# Editing a minibinder against rice Clot

Our target is the thioredoxin-like protein Clot from Oryza sativa subsp. japonica.

Target sequence: MTVEKVDATVADFDAHFDKLFAAGDDAEGKVKLLLFLADRDASSNQTWCPDCNVAEPVIYDRVEAAAKGKEKDVVLLRAYVGDKPTWRDPAHPWRADPRFRLTGVPTLIRWENGAAAARLGDDEAHLADKVDAVVNAAN

Starting binder: NETTVERTFREMRLLAEEYDDDGYEALEAATRARIAGMSEQQAAELVIKEFRALRRKLDGPDN

Backbone model:
Amino acid sequence: MTVEKVDATVADFDAHFDKLFAAGDDAEGKVKLLLFLADRDASSNQTWCPDCNVAEPVIYDRVEAAAKGKEKDVVLLRAYVGDKPTWRDPAHPWRADPRFRLTGVPTLIRWENGAAAARLGDDEAHLADKVDAVVNAAN
Amino acid sequence: NETTVERTFREMRLLAEEYDDDGYEALEAATRARIAGMSEQQAAELVIKEFRALRRKLDGPDN
């Protein structure tokens, strides 16, 4: 089983999201995940958000384990929120977006039946057991 | 491979350096003493809690 990782910015997110997360495309065994992250610094390949930097390796390790051990295909859409001033603007489109209503990064969402079925905010996205619960939830 | 505990200390140090935080060395030493003898999971949870407190102190609550 595989993990398909797709990266998006605010500008192209809707195109990727609509293609990958279409309603009625919740076929048996397919796990759809959104991971909202701070933008990366090209020189270090780390994000400007240290919470994201701590959580990412845990998230990827648990996602890869789930795909391998559970024989599930996983789609992981990584959505970059922009630089720090862009994200800290209360008018950021994903803060107001009724699908997500983001309040922090990192945020991990499992997408099922056209809605957020489970969510981990920056207070939990680094916890391996919480990530396992989100990724391994029965459809 | 870097453990979650050591990764978190690395992020704490970088954050403290970014904000010129004078107290980081003492915080790391105290935190290492507190996690001595804990399982990796218990240690990681405690260190991340300390890291998040430091980040909120230096950079504010909006993450």
């Amino acid at each position: 089983m595989t993990v398909e990782k797709v990266d998006a910015t605010v500008a192209d997110f809707d195109a990727h999201f609509d293609k990958l997360f279409a309603a009625g495309d919740d076929a048996e065994g397919k796990v759809k995940l959104l991971l909202f992250l701070a933008d990366r610094d090209a020189s270090s390949n780390q994000t400007w958000c240290p919470d994201c930097n701590v959580a990412e390796p845990v998230i990827y390790d648990r996602v890869e384990a789930a795909a391998k051990g559970k024989e599930k295909d996983v789609v992981l859409l990584r959505a970059y929120v922009g630089d720090k001033p862009t994200w800290r603007d209360p008018a950021h489109p994903w803060r107001a977006d009724p699908r997500f209503r983001l309040t922090g990064v990192p945020t991990l969402i499992r997408w099922e039946n056209g809605a957020a079925a489970a969510r981990l905010g920056d207070d939990e996205a680094h916890l391996a057991d919480k990530v396992d619960a989100v990724v391994n939830a029965a459809n | 491979n870097e453990t979650t505990v050591e990764r978190t200390f690395r992020e704490m140090r970088l954050l403290a350096e970014e904000y010129d935080d004078d107290g980081y060395e003492a915080l790391e030493a105290a935190t290492r003493a507190r996690i001595a003898g804990m399982s990796e999971q218990q240690a990681a949870e405690l260190v991340i809690k300390e890291f998040r407190a430091l980040r909120r102190k230096l950079d504010g609550p909006d993450n």

Every structure and outcome we discuss comes from prediction, and none has been measured.

## Asp62 to Val

We begin in the loop that ends the binder, changing Asp62 to Val. The variant underperforms the starting design in silico.

Asp62 forms a salt bridge with the target's Arg95. It also rests against the target's Arg88 and hydrogen bonds to it through the backbone. Valine keeps the Arg88 contacts but has no charge to offer Arg95, which probably explains the cost here. We keep the starting design.

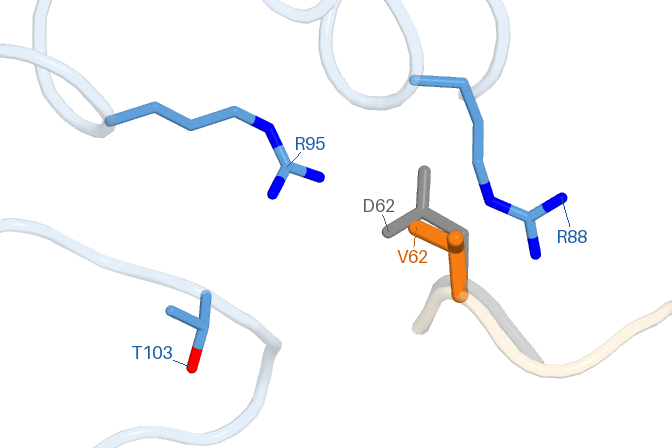
Asp62 to Val, with the old side chain in gray, the new one in orange, and the target's Arg88, Arg95 and Thr103 in blue. Each close-up shows one of several predicted models, with close polar atoms joined by dashes; some don't hold up in repeat predictions, and the text doesn't count them.

## Arg55 to His

On the binder's third helix, we change Arg55 to His. The predicted effect is strongly negative.

Arg55 forms salt bridges with an acidic patch on the target, Asp51 and Asp122. Histidine is shorter and mostly uncharged at neutral pH, so it plausibly cannot do the same job. This variant cannot be placed reliably on the target, leaving us no new contacts to inspect. Arginine stays.

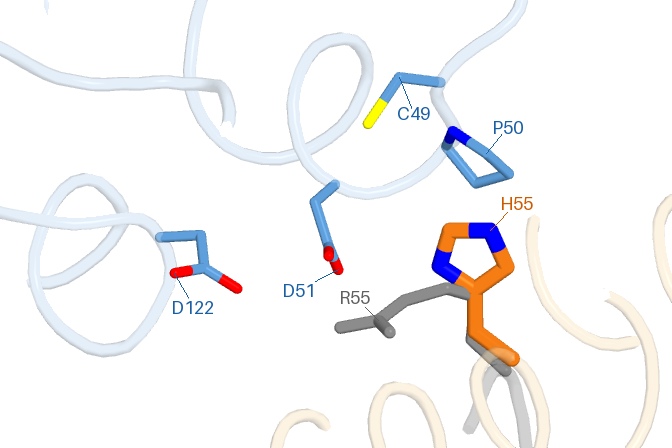
Arg55 to His, near the target's Cys49, Pro50, Asp51 and Asp122.

## Arg55 to Gln

At the same position, we try Arg55 to Gln. This variant is far inferior to the starting design by the score.

Again, no trustworthy pose emerges. Glutamine can donate hydrogen bonds, but it cannot form arginine's salt bridges. Together with histidine, it suggests that polarity alone is not enough, and that the target's aspartates prefer a positive charge on a long side chain. We set the edit aside.

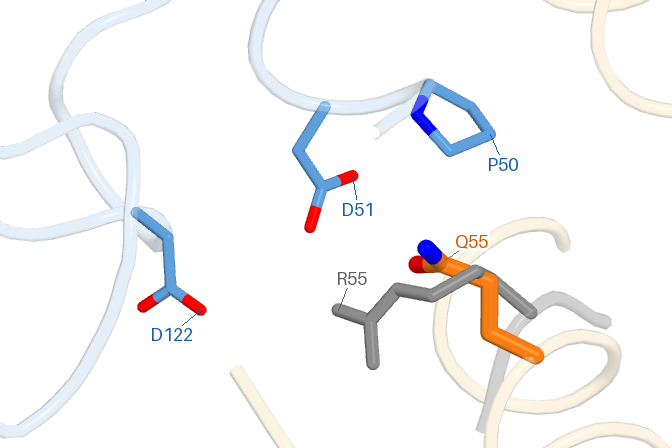
Arg55 to Gln, with the target's Pro50, Asp51 and Asp122.

## Arg7 to His

Now we cross to the binder's first helix for Arg7 to His. It probably underperforms the starting design in silico, though the call is uncertain.

Arg7 lies against the target's Val54 and Pro57, a reminder that arginine can pack as well as carry charge. Histidine keeps Val54 and adds a hydrogen bond to the backbone of the target's Asn53, but loses Pro57. Elsewhere, the binder's Glu11 leaves the target's Pro50, and the binder's Asn63 loses its hydrogen bond to the target's Asp51. These losses may outweigh the new bond, and we retain Arg7.

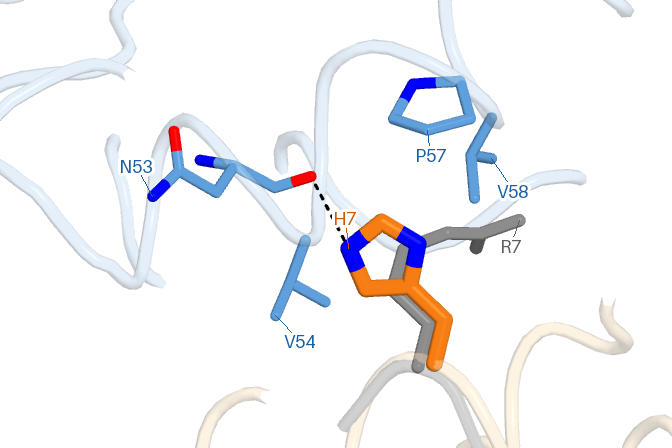
Arg7 to His, beside the target's Asn53, Val54, Pro57 and Val58.

## Glu11 to Ser and Glu45 to Ile

This variant combines Glu11 to Ser on the first helix with Glu45 to Ile on the third. The pair is computed to be highly unfavorable.

In the starting design, Glu11 sits against the target's Pro50, Asn53 and Val54 and hydrogen bonds to Asn53, while Glu45 only grazes the target's Leu127. Serine may be too short to cover that surface. But with simultaneous edits and no dependable pose, we cannot assign the blame. Neither goes forward.

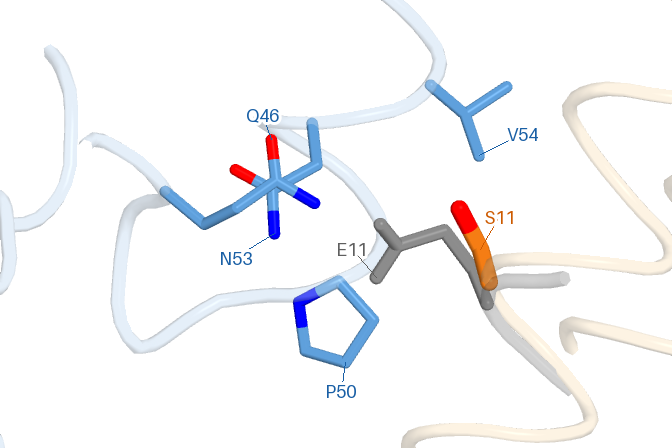
Glu11 to Ser, with the target's Gln46, Pro50, Asn53 and Val54.

## Asp62 to Gln

Back in the loop, we change Asp62 to Gln. The edit is expected to reduce affinity relative to the starting design.

Like valine, glutamine preserves the contacts with the target's Arg88 and gives up the salt bridge to its Arg95. Packing also shifts: the binder's Arg7 leaves the target's Val54, and the binder's Arg52 trades packing against the target's Asp122 for His126. The missing charge is a likely contributor, and we keep aspartate.

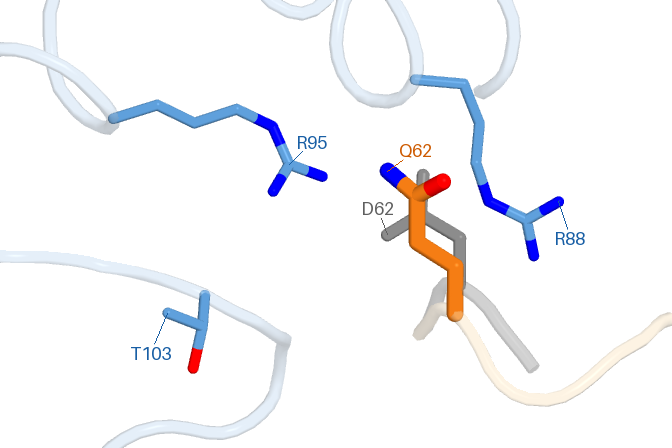
Asp62 to Gln, near the target's Arg88, Arg95 and Thr103.

## Arg7 to Met and Phe51 to Arg

Next we pair Arg7 to Met with Phe51 to Arg. The variant underperforms the starting design in silico by a wide margin.

Phe51, on the third helix, covers the target's Pro50, Asp51 and Val54. Arginine there might pay a price for burying its charge beside proline and valine. Methionine could also alter the packing Arg7 provides. The predicted pose is too uncertain to separate these possibilities, and we drop both edits.

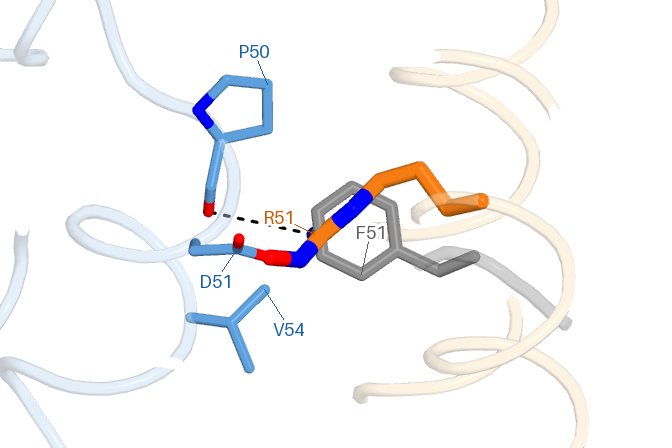
Phe51 to Arg, with the target's Pro50, Asp51 and Val54.

## Arg52 to Asn and Asp59 to Gln

Here both edits lie on the third helix: Arg52 to Asn and Asp59 to Gln. Their predicted effect is negative.

Arg52 normally forms salt bridges with the target's Asp51 and Asp122. Asparagine manages only to touch the target's Asp123 and hydrogen bond to its backbone. Asp59 pairs with the target's Lys84 and Arg88, which glutamine hardly contacts. Among other shifts, the binder's Glu18 picks up a salt bridge to Lys84, apparently without making up the difference. Lost charge pairing is a reasonable explanation, though we cannot say which edit matters more. The starting design remains the best design so far.

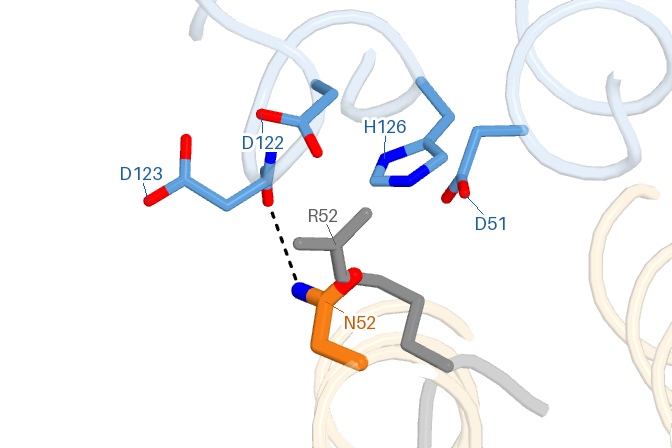
Arg52 to Asn, among the target's Asp51, Asp122, Asp123 and His126.

## Glu11 to Gln

On the first helix, we change Glu11 to Gln. This edit is expected to enhance affinity.

Glutamine is about the size of glutamate, and it keeps the packing against the target's Pro50, Asn53 and Val54, along with the hydrogen bond to Asn53. It adds a hydrogen bond to the target's Gln46, as does the binder's neighboring Arg10. An amide, which both donates and accepts hydrogen bonds, seems to suit this uncharged patch. We carry Gln11 forward in the best design so far.

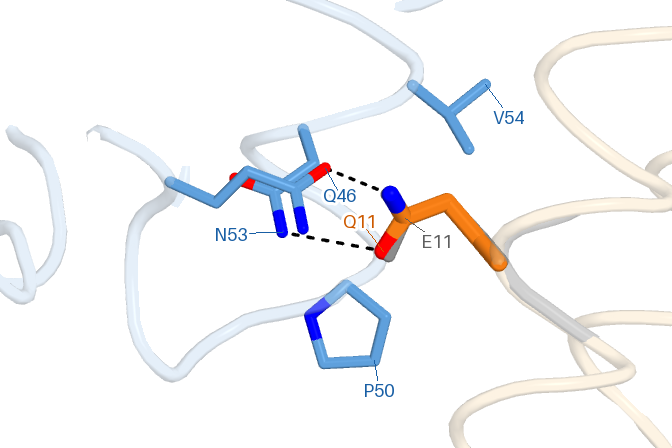
Glu11 to Gln, beside the target's Gln46, Pro50, Asn53 and Val54.

## Asp62 to Gln, with Gln11 in place

On this new background, we repeat Asp62 to Gln. By the score, the variant is inferior to the best design so far.

The backbone hydrogen bond to the target's Arg88 survives, while the salt bridge to its Arg95 disappears again. The binder's Arg55 also loses its pairing with the target's Asp122. New contacts from the binder's Thr4 and Gln41 to the target's Val58 and Asp129, respectively, do not appear to compensate. Asp62 stays.

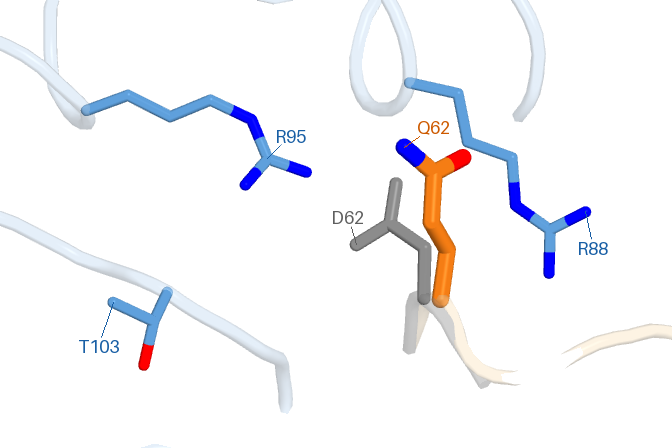
Asp62 to Gln, shown with the target's Arg88, Arg95 and Thr103.

## Phe51 to Leu

Now consider Phe51 to Leu on the third helix. The variant outperforms the best design so far in silico.

Phenylalanine touches the target's Pro50, Asp51 and Val54, whereas leucine touches only Pro50. The binder's Glu45 settles against the target's Leu127, but the binder's Asn63 loses some contacts, including a backbone hydrogen bond to the target's Trp87. So the contacts do not readily explain the gain. Perhaps a smaller nonpolar side chain fits with less strain. We carry Leu51 forward.

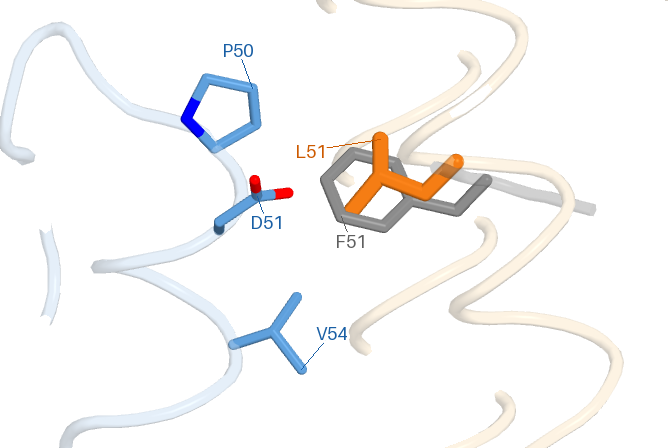
Phe51 to Leu, near the target's Pro50, Asp51 and Val54.

## Val5 to Ala and Ile48 to Phe

We next combine Val5 to Ala on the first helix with Ile48 to Phe on the third. The pair is computed to be slightly favorable.

Neither valine nor alanine at position 5 makes lasting contact with the target. Ile48 lies against the target's Val54 and His126, and the broader phenylalanine ring extends that coverage to Asp51 and Asp123. Meanwhile, the binder's Arg52 loses its hydrogen bond to the backbone of the target's Asp122. The added packing could explain the small gain, but no variant isolates it. Both edits join the best design so far.

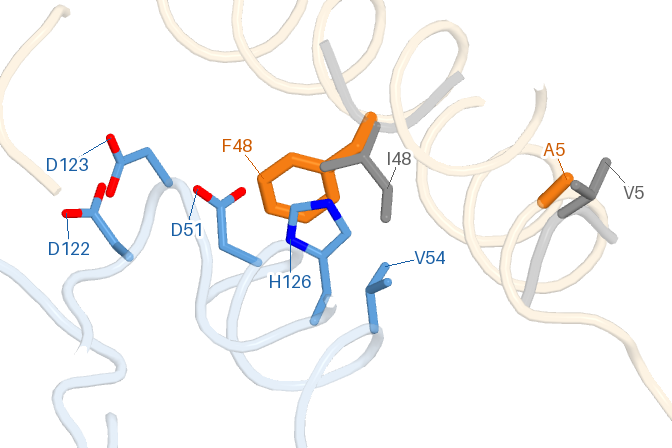
Ile48 to Phe and Val5 to Ala, with the target's Asp51, Val54, Asp122, Asp123 and His126.

## Asp62 to Tyr and Asn63 to Asp

At the binder's tip, we make Asp62 to Tyr and Asn63 to Asp. The predicted effect is roughly neutral.

Tyrosine gives up the target's Arg88 and Arg95 and only brushes its Asp51. Position 63 loses asparagine's hydrogen bonds to the target's Asp51, Asp122 and Val105. However, the new aspartate hydrogen bonds to the target's Trp87 and takes over the salt bridge to Arg95. Moving the charge along by one residue may offset the losses. We adopt neither edit.

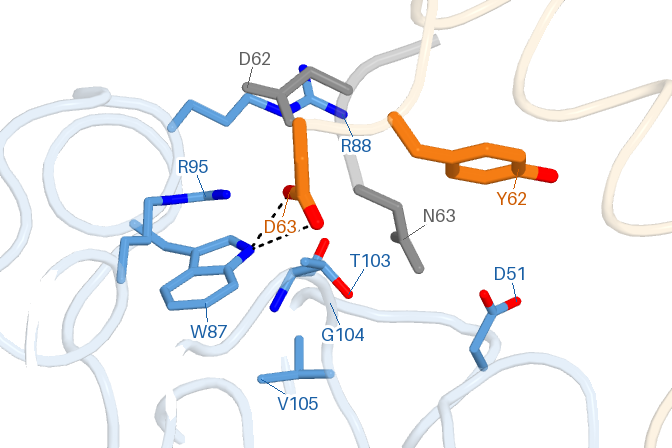
Asn63 to Asp and Asp62 to Tyr, with the old binder laid onto the new pose, near the target's Asp51, Trp87, Arg88, Arg95 and Val105.

## Leu46 to Tyr and Asp62 to Pro

This variant joins Leu46 to Tyr on the third helix with Asp62 to Pro. By the score, it is about level with the best design so far.

Position 46 has no consistent target contact before or after. Proline loses the salt bridge to the target's Arg95 and scarcely meets its Arg88, and the binder's Asn63 loses some hydrogen bonding. On the first helix, the binder's Thr4 gains contact with the target's His126, and Arg7 hydrogen bonds to the backbone of the target's Val54. The contacts do not clearly explain the tie, but it suggests that the Arg95 bridge is dispensable in some settings. Neither edit is kept.

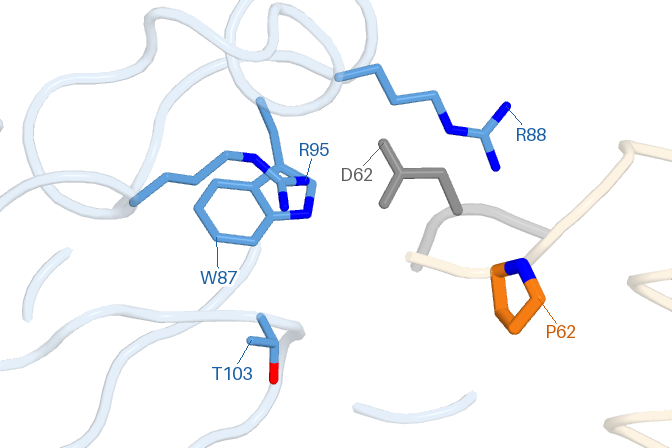
Asp62 to Pro, beside the target's Trp87, Arg88, Arg95 and Thr103.

## Val5 to Ala, Glu11 to Gln, Ile48 to Phe and Phe51 to Leu together

The best design overall carries these four edits. It is far superior to the start by the score, and its interface is predicted with confidence.

Final binder: NETTAERTFRQMRLLAEEYDDDGYEALEAATRARIAGMSEQQAAELVFKELRALRRKLDGPDN

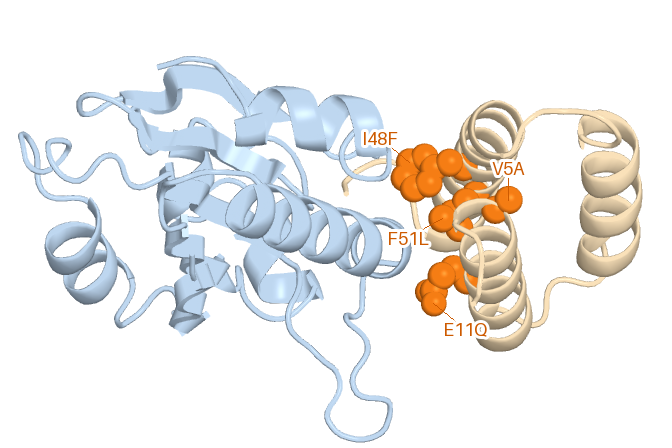
The whole final complex, with the target in pale blue, the binder in pale orange, and side chains that differ from the start as orange spheres.

So what does this target want? Around its Pro50, Asn53 and Val54, the predictions favor a neutral amide at binder position 11, where glutamine also reaches the target's Gln46, and leucine over phenylalanine at 51. They lean toward phenylalanine at 48, tested only alongside Ala5, and probably prefer arginine to histidine at 7.

They also favor matched charges: arginines at binder positions 52 and 55 facing the target's Asp51 and Asp122 patch, and aspartate at 59 facing its Lys84 and Arg88. In the binder's loop, Asn63 supplies hydrogen bonds and Asp62 pairs with the target's Arg95, although other loop arrangements can tie.

The predictions argue against histidine or glutamine at 55, valine or glutamine at 62, and neutralizing 52 and 59 together. They also warn against serine at 11 and arginine at 51, with the caution that each appears only alongside another edit.